# A nanobody against a bacterial FERM domain-containing protein, mutation by mutation

The surface that this nanobody covered was built mostly from helices, with nonpolar side chains lying among charged and polar ones. It belonged to a FERM domain-containing protein from a Bacteroidota bacterium.

The target sequence was: MVTHSKDFEAEVRQGWFSVRRFVKDHHGKRPDLTAVLLLIGLNEVSHASESPSKEEIVDLIHVGTCTSLSIGEHYVLKQKDNQDWPHFELDKPLPSFESMRTQETYLKYYVIQYFKSKHYISDND

The starting nanobody was: EVQLVESGGGLVQAGESLRLSCAASGSLLGILEMGWYRQPPGKQREGVAAIYSDGSTKYAESVKGRFAISKANAKNTVYLQMNSLRPEDTAVYYCKVRDFLGSYWGQGTQVTVSS

A model of the two together, with the target as the first chain:
Amino acid sequence: MVTHSKDFEAEVRQGWFSVRRFVKDHHGKRPDLTAVLLLIGLNEVSHASESPSKEEIVDLIHVGTCTSLSIGEHYVLKQKDNQDWPHFELDKPLPSFESMRTQETYLKYYVIQYFKSKHYISDND
Amino acid sequence: EVQLVESGGGLVQAGESLRLSCAASGSLLGILEMGWYRQPPGKQREGVAAIYSDGSTKYAESVKGRFAISKANAKNTVYLQMNSLRPEDTAVYYCKVRDFLGSYWGQGTQVTVSS
């Protein structure tokens, strides 16, 4: 069972604040994790509908999740289909987490890395 | 690994009720949708009901007013209350869950409604 150190949790909390501020500044709304994952998915699917259905929204959130986790090599982009939709495969298993909160923190870490990789927020590295 | 286990199926008479349950276990990450599908004998699988993370629901027209979907978030469990059952509701009922990472299906539970 994976738990996170207090230092790791503090790092994610600080990075998450930066991500949320960036999104608020550019889109006018305070996002939760689901909303940020949707925005990542929309950023990665160039032809996504302006008014996606509930099913398309779930699909876009999956794209955002897999894209973020691909930074940690958990998922690998294998191909894009005729509609420019990315298809991922699980390559490295995710850790077993103690709780839903612990899982969420881990995903937020990679969302933060995505925003750093796009130069939306400072990486200080 | 994610596992979905359906329960509550069986043989009932027309007009009776059944309550299906589907418990999800394993490494689910951010449940977005839980739902029920069914496959009547000799027919393609069809959607029955879905409940989304915001609490909104969707029903097939044939079951509106008779079936009610609900969830227990703390238990990662979705329920289907099936009232006023009809012979045409006879099918294998499948649980489906979608999370941040993908879609998962249960093995199915048989519901048989005799006239």

The structures were all computed, so every effect on binding here is a prediction rather than a measurement. Residues were numbered sequentially along each chain, without an antibody numbering scheme. Each mutation was made in the nanobody, whose binding loops are CDR1, CDR2 and CDR3, and each mutant was compared with the parent sequence, the best design up to that point.

## p.Leu29Trp

With p.Leu29Trp in CDR1, predicted binding was greatly improved. Leucine had rested against the target's Gln103. Tryptophan hydrogen-bonded to that residue and also reached Leu94, Phe97 and Leu107, suggesting that its broad ring covered a nonpolar patch that leucine had left unused. The backbone of nanobody Leu101 also gained a hydrogen bond to target His62. This mutant became the parent sequence.

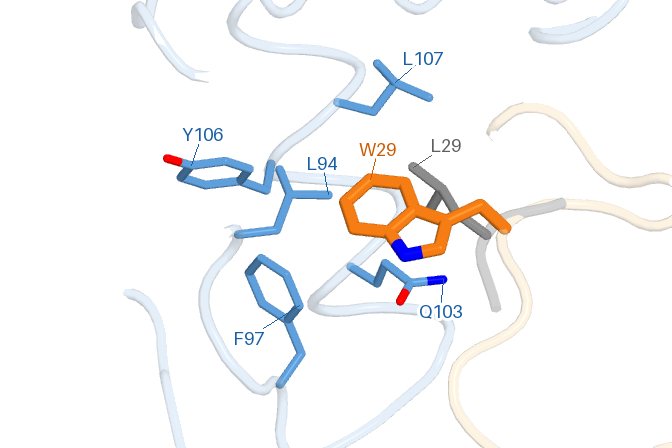
The p.Leu29Trp site, with the old side chain in gray, the new one in orange, and target residues including Leu94, Phe97, Gln103 and Leu107 in blue. Only one of the repeated predictions is pictured each time, with dashes for its possible hydrogen bonds; only those that persist from model to model count as bonds in the text.

## p.Leu32Tyr

The CDR1 mutation p.Leu32Tyr was predicted to destabilize the complex severely. Leucine had nestled against target Val58 and Ile61, whereas the mutant could not be placed reliably. Tyrosine may have been too bulky for the site, and leucine stayed.

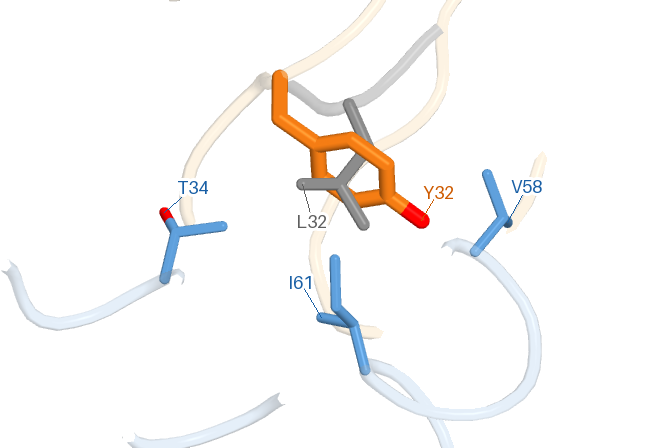
The p.Leu32Tyr site with target Thr34, Val58 and Ile61.

## p.Trp29Phe

For p.Trp29Phe, the predicted effect was strongly negative. Phenylalanine kept contact with target Gln103 and Leu107 but lost Leu94, Phe97 and the hydrogen bond, although nanobody Leu101 now met Leu94. An aromatic ring alone was apparently not enough, so tryptophan remained.

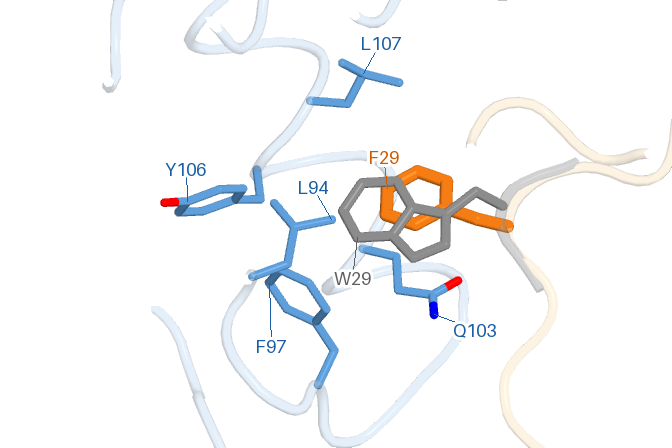
The p.Trp29Phe site with target Leu94, Phe97, Gln103 and Leu107.

## p.Phe100Thr

In CDR3, p.Phe100Thr reduced predicted binding. Threonine preserved the backbone hydrogen bond to target His62 and the contacts with Ile61 and Thr65, but fell short of Thr34, Leu37 and Leu107. A small, polar side chain may have suited these largely nonpolar surroundings poorly, and it was not kept.

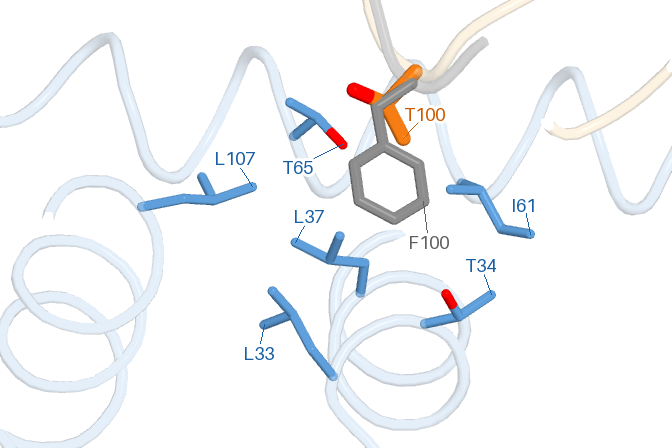
The p.Phe100Thr site with target Thr34, Leu37, Ile61, Thr65 and Leu107.

## p.Tyr52Met

Predicted binding fell sharply with p.Tyr52Met in CDR2, and the mutant was dropped. Tyrosine had lain against target Lys54, while methionine only grazed Lys54 and Val58. Nanobody Asp54 lost its salt bridge to Lys54, and Phe100 its backbone hydrogen bond to target His62. The ring may have held the lysine in position.

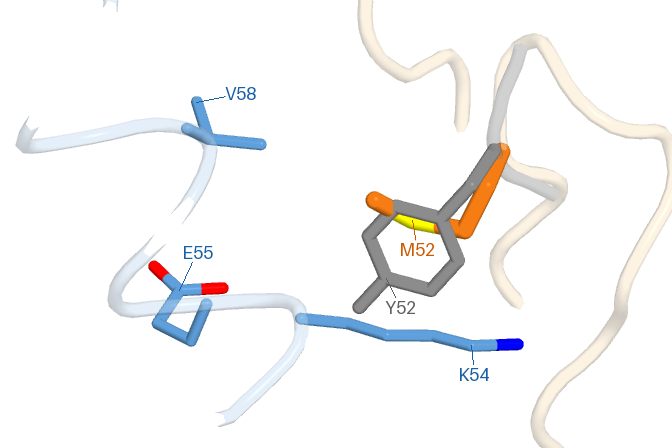
The p.Tyr52Met site with target Lys54, Glu55 and Val58.

## p.Leu32Glu

The predicted effect of p.Leu32Glu was a large loss of binding. Glutamate still touched target Val58 and Ile61, so the contacts alone did not explain it. A likely cost was taking a charge out of water and setting it against nonpolar side chains. Leucine was retained.

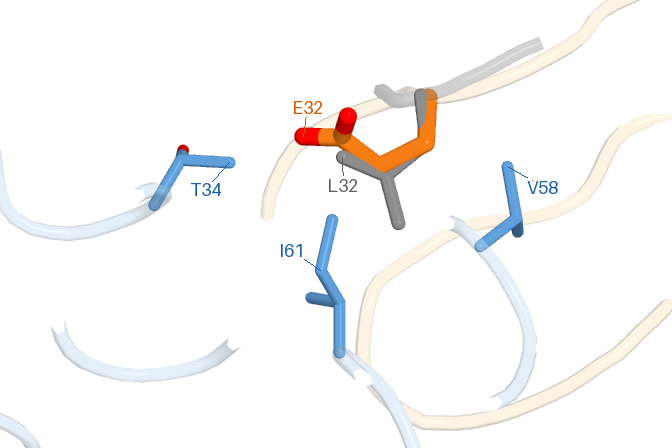
The p.Leu32Glu site with target Thr34, Val58 and Ile61.

## p.Trp29Lys

Introducing p.Trp29Lys greatly reduced predicted binding and left no dependable model of the complex. A slender, charged lysine was presumably a poor substitute for a flat ring against target Leu94, Phe97 and Leu107. The parent sequence stood.

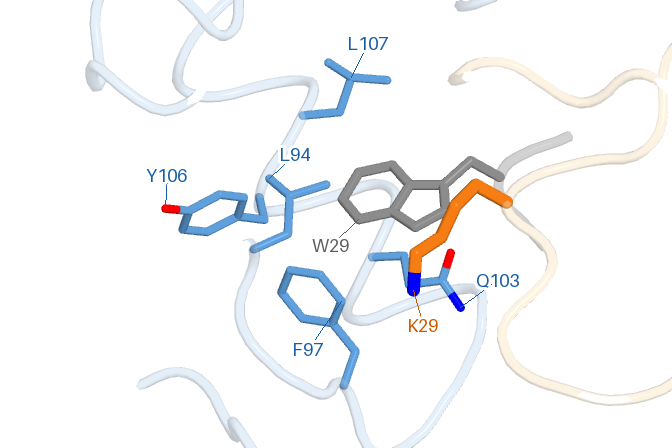
The p.Trp29Lys site with target Leu94, Phe97, Gln103 and Leu107.

## p.Lys58Glu/p.Leu101Val

Together, p.Lys58Glu/p.Leu101Val were predicted to stabilize the complex, and both entered the parent sequence. In CDR2, lysine had formed a salt bridge with target Glu55; glutamate instead lay against Lys54, uncomfortably near the like charge of Glu55. In CDR3, leucine had contacted target Tyr75 and hydrogen-bonded through its backbone to His62, whereas valine merely brushed these and nearby residues. The contacts offered no clear explanation, and this mutant alone could not apportion the credit.

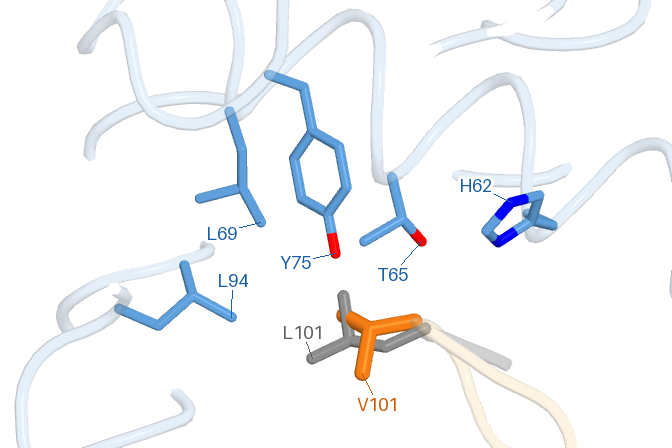
The p.Leu101Val site with target His62, Thr65, Leu69, Tyr75 and Leu94.

## p.Val101Pro

With p.Val101Pro, predicted binding was greatly reduced, and the mutant had no convincing placement. Valine had made only light contact, so the trouble probably lay in the backbone, which proline restricts and deprives of an amide hydrogen. Valine stayed.

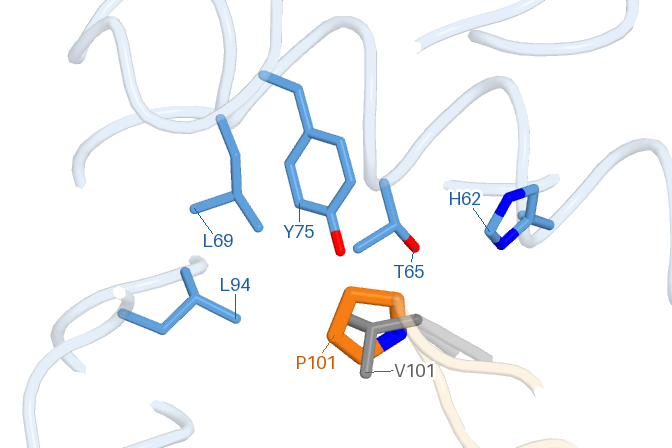
The p.Val101Pro site with target His62, Thr65, Leu69, Tyr75 and Leu94.

## p.Gly30Arg

The predicted effect of p.Gly30Arg in CDR1 was positive. Glycine had made no lasting contact, but arginine reached target Glu104 and formed a salt bridge, a plausible source of the gain. Nanobody Phe100 also picked up contact with target Leu33 and a backbone hydrogen bond to Thr65. Arginine joined the parent sequence.

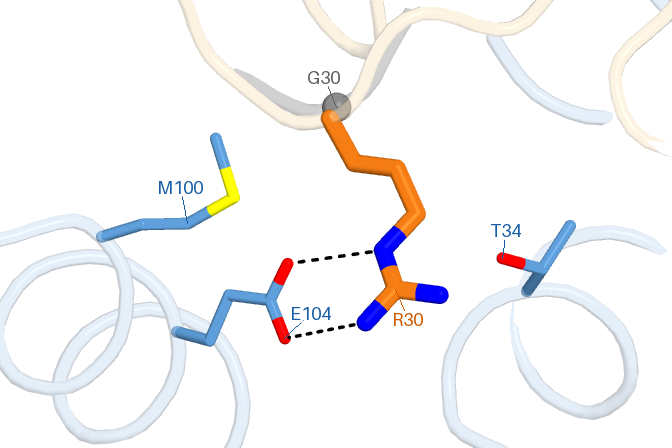
The p.Gly30Arg site with target Thr34, Met100 and Glu104.

## p.Val101Leu

The reversion p.Val101Leu left predicted binding essentially unchanged, and valine was kept. Leucine made firmer contact with target Thr65 and Tyr75, to no evident benefit. This suggested that nanobody Glu58 had driven the earlier paired gain, although the parent sequence had since acquired Arg30.

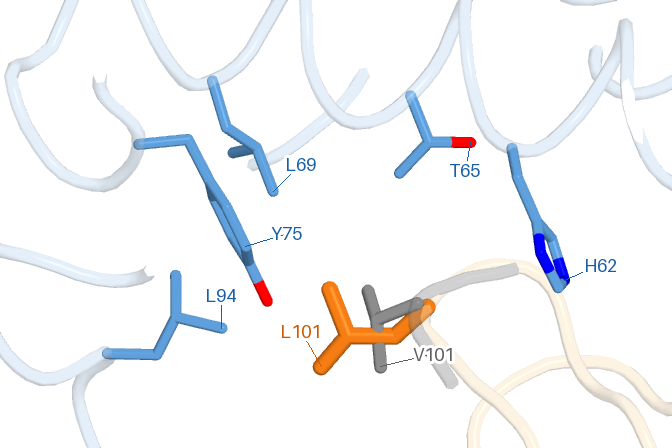
The p.Val101Leu site with target His62, Thr65, Leu69, Tyr75 and Leu94.

## p.Tyr52Leu/p.Gly102Ala

The pair p.Tyr52Leu/p.Gly102Ala was predicted to destabilize the complex and was discarded. By now, tyrosine contacted target Lys54 and Val58 and hydrogen-bonded to Glu55. Leucine kept only Lys54, and nanobody Asp54 again lost its salt bridge. In CDR3, alanine skimmed target His62 just as glycine had. Tyrosine's removal was the likelier cause, though it was not isolated here.

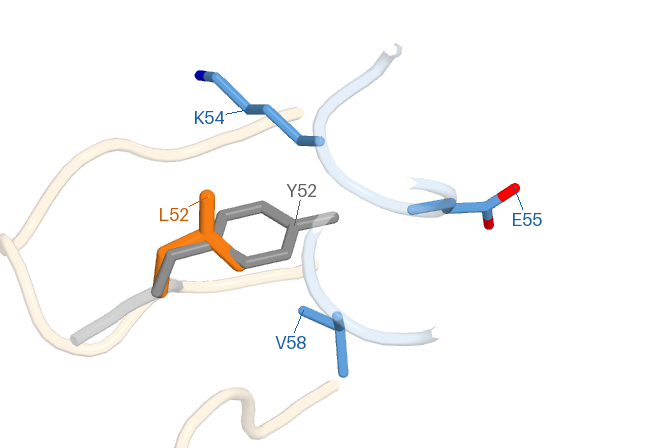
The p.Tyr52Leu site with target Lys54, Glu55 and Val58.

## p.Phe100Val

Predicted binding was about the same with p.Phe100Val, which was not adopted. Valine gave up target Leu33, Thr34, Leu37, Ile61 and Leu107, yet still touched Thr65 and made backbone hydrogen bonds to His62 and Thr65. The ring thus seemed dispensable. The similarly sized threonine may have suffered from its polarity, though it was tried in an earlier parent sequence.

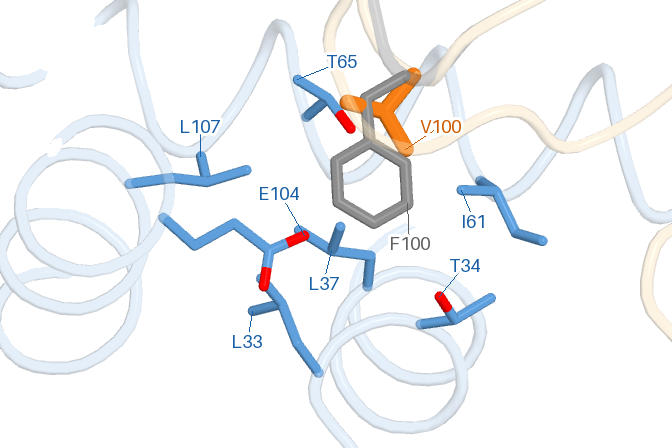
The p.Phe100Val site with target Leu33, Leu37, Ile61, Thr65 and Leu107.

## p.Leu32Asn/p.Tyr52His

Combining p.Leu32Asn/p.Tyr52His had a strongly negative predicted effect. Asparagine held target Val58 but lost Ile61, while histidine held Lys54 but lost Val58 and the hydrogen bond to Glu55. Other contacts shifted too: nanobody Trp29 traded target Phe97 for Leu69, and the salt bridge from nanobody Asp54 disappeared. Either mutation could have been responsible, and neither was kept.

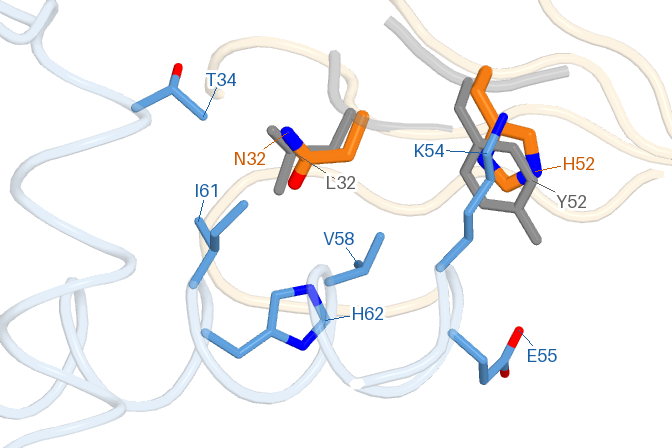
The p.Leu32Asn/p.Tyr52His sites with target Lys54, Glu55, Val58 and Ile61.

## p.Arg98Ser

The CDR3 mutation p.Arg98Ser reduced predicted binding. Arginine had lain along target Val58 and formed salt bridges with Glu55 and Asp59; serine made only glancing contact with Val58 and His62. Nanobody Tyr52 also lost its hydrogen bond to Glu55. This acidic patch appeared to favor a long, positive side chain, and arginine remained.

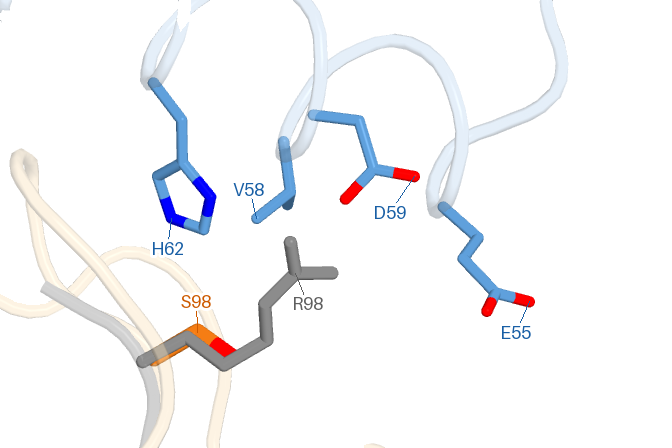
The p.Arg98Ser site with target Glu55, Val58, Asp59 and His62.

## p.Glu58Asp

For p.Glu58Asp, the predicted effect was neutral, so glutamate stayed. Aspartate turned a simple contact with target Lys54 into a salt bridge, but nanobody Asp54 and Ser56 lost their own bonds to that lysine. The gain and losses may have canceled.

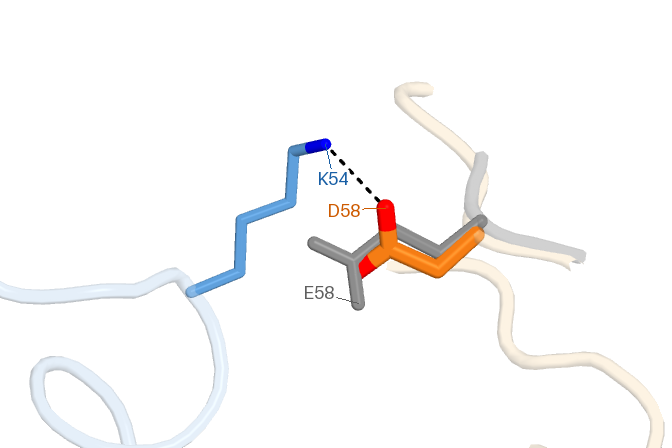
The p.Glu58Asp site with target Lys54.

## p.Leu28Asp/p.Trp29Phe

The CDR1 pair p.Leu28Asp/p.Trp29Phe was predicted to destabilize the complex greatly and was set aside. In the parent sequence, the Leu28 backbone had hydrogen-bonded to target Gln103, beside the patch covered by Trp29. The mutant's position was too uncertain for contacts to be assigned. Phenylalanine had already been costly alone, so aspartate's share remained unknown.

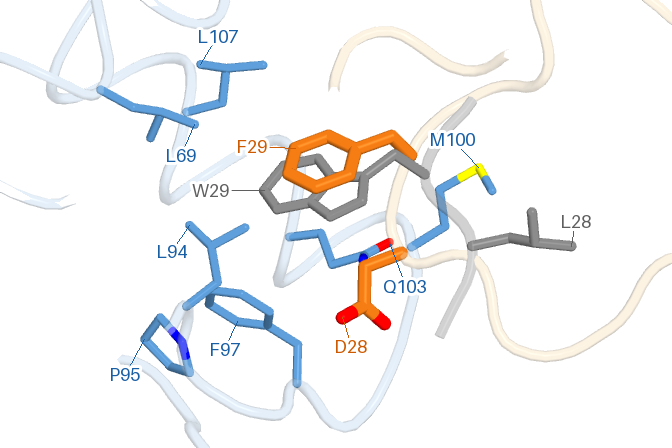
The p.Leu28Asp/p.Trp29Phe mutant laid onto the parent's pose, with target Leu94, Phe97, Gln103 and Leu107.

## p.Leu28Lys/p.Arg98Glu

Predicted binding dropped steeply with p.Leu28Lys/p.Arg98Glu, and no trustworthy arrangement emerged. In the parent's pose, glutamate would have faced target Glu55 and Asp59, replacing arginine's attraction with repulsion. That was a plausible cause, but lysine's effect near target Gln103 could not be separated from it. Neither mutation went forward.

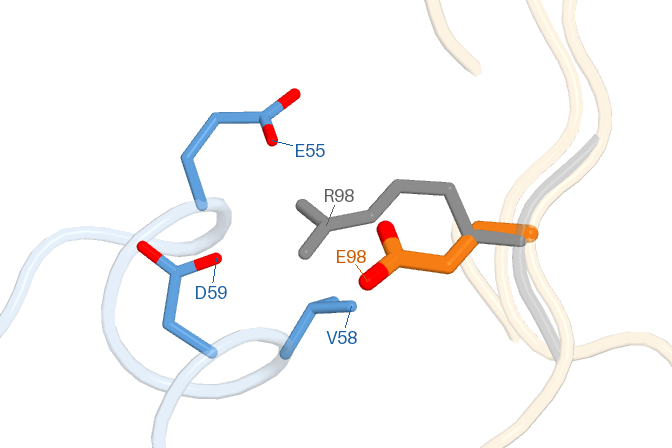
The p.Arg98Glu site in the mutant laid onto the parent's pose, with target Glu55, Val58 and Asp59.

## p.Ser56Leu/p.Phe100Leu

With p.Ser56Leu/p.Phe100Leu, predicted binding showed no clear change, and the parent sequence was retained. In CDR2, Leu56 gave up serine's hydrogen bond and only brushed target Lys54. Leu100 lost the ring's contacts but kept the backbone hydrogen bond to target Thr65, while nanobody Tyr52 slipped off Val58. Unless the effects offset each other, neither original side chain was essential.

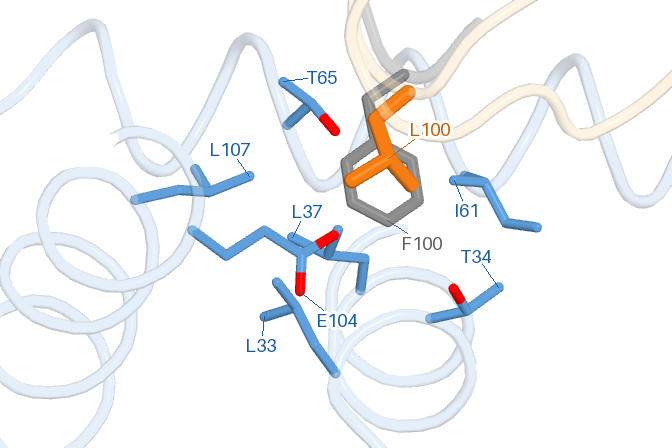
The p.Phe100Leu site with target Leu33, Leu37, Ile61, Thr65 and Leu107.

## What the predictions favored for this target

The best design overall carried p.Leu29Trp/p.Gly30Arg/p.Lys58Glu/p.Leu101Val. Its predicted binding was greatly improved over the start, and its interface was modeled with confidence.

Its sequence was: EVQLVESGGGLVQAGESLRLSCAASGSLWRILEMGWYRQPPGKQREGVAAIYSDGSTEYAESVKGRFAISKANAKNTVYLQMNSLRPEDTAVYYCKVRDFVGSYWGQGTQVTVSS

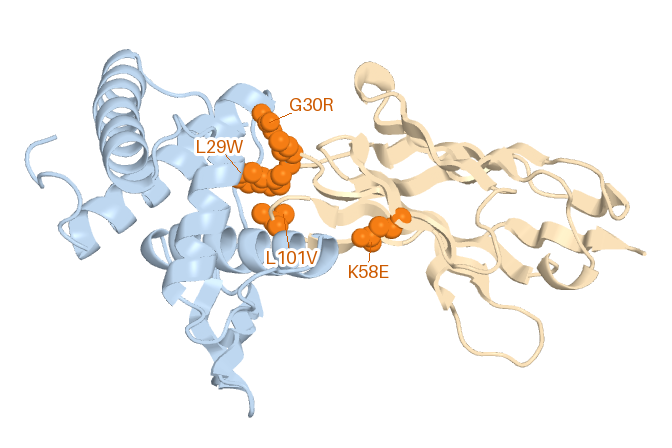
The whole final complex, with the target in pale blue, the nanobody in pale orange, and side chains that differ from the start as orange spheres.

On the target's nonpolar surfaces, the predictions favored a close fit: tryptophan at nanobody position 29 against Leu94, Phe97, Gln103 and Leu107, and leucine at 32 against Val58 and Ile61. Smaller or charged replacements at 29, and bulky or charged ones at 32, were changes to avoid.

On its charged surfaces, they favored arginine at nanobody position 30 for target Glu104, and arginine at 98 for Glu55 and Asp59. Around target Lys54, they preferred tyrosine at 52, whose every replacement came with the loss of the neighboring salt bridge, and probably an acidic residue at 58.

The nanobody's CDR3 allowed more freedom at position 100, where nonpolar side chains of different sizes were tolerated with a backbone hydrogen bond to target Thr65, though threonine was disfavored. Position 101 accepted valine or leucine but not proline. At both positions, additional contacts did not by themselves improve predicted binding.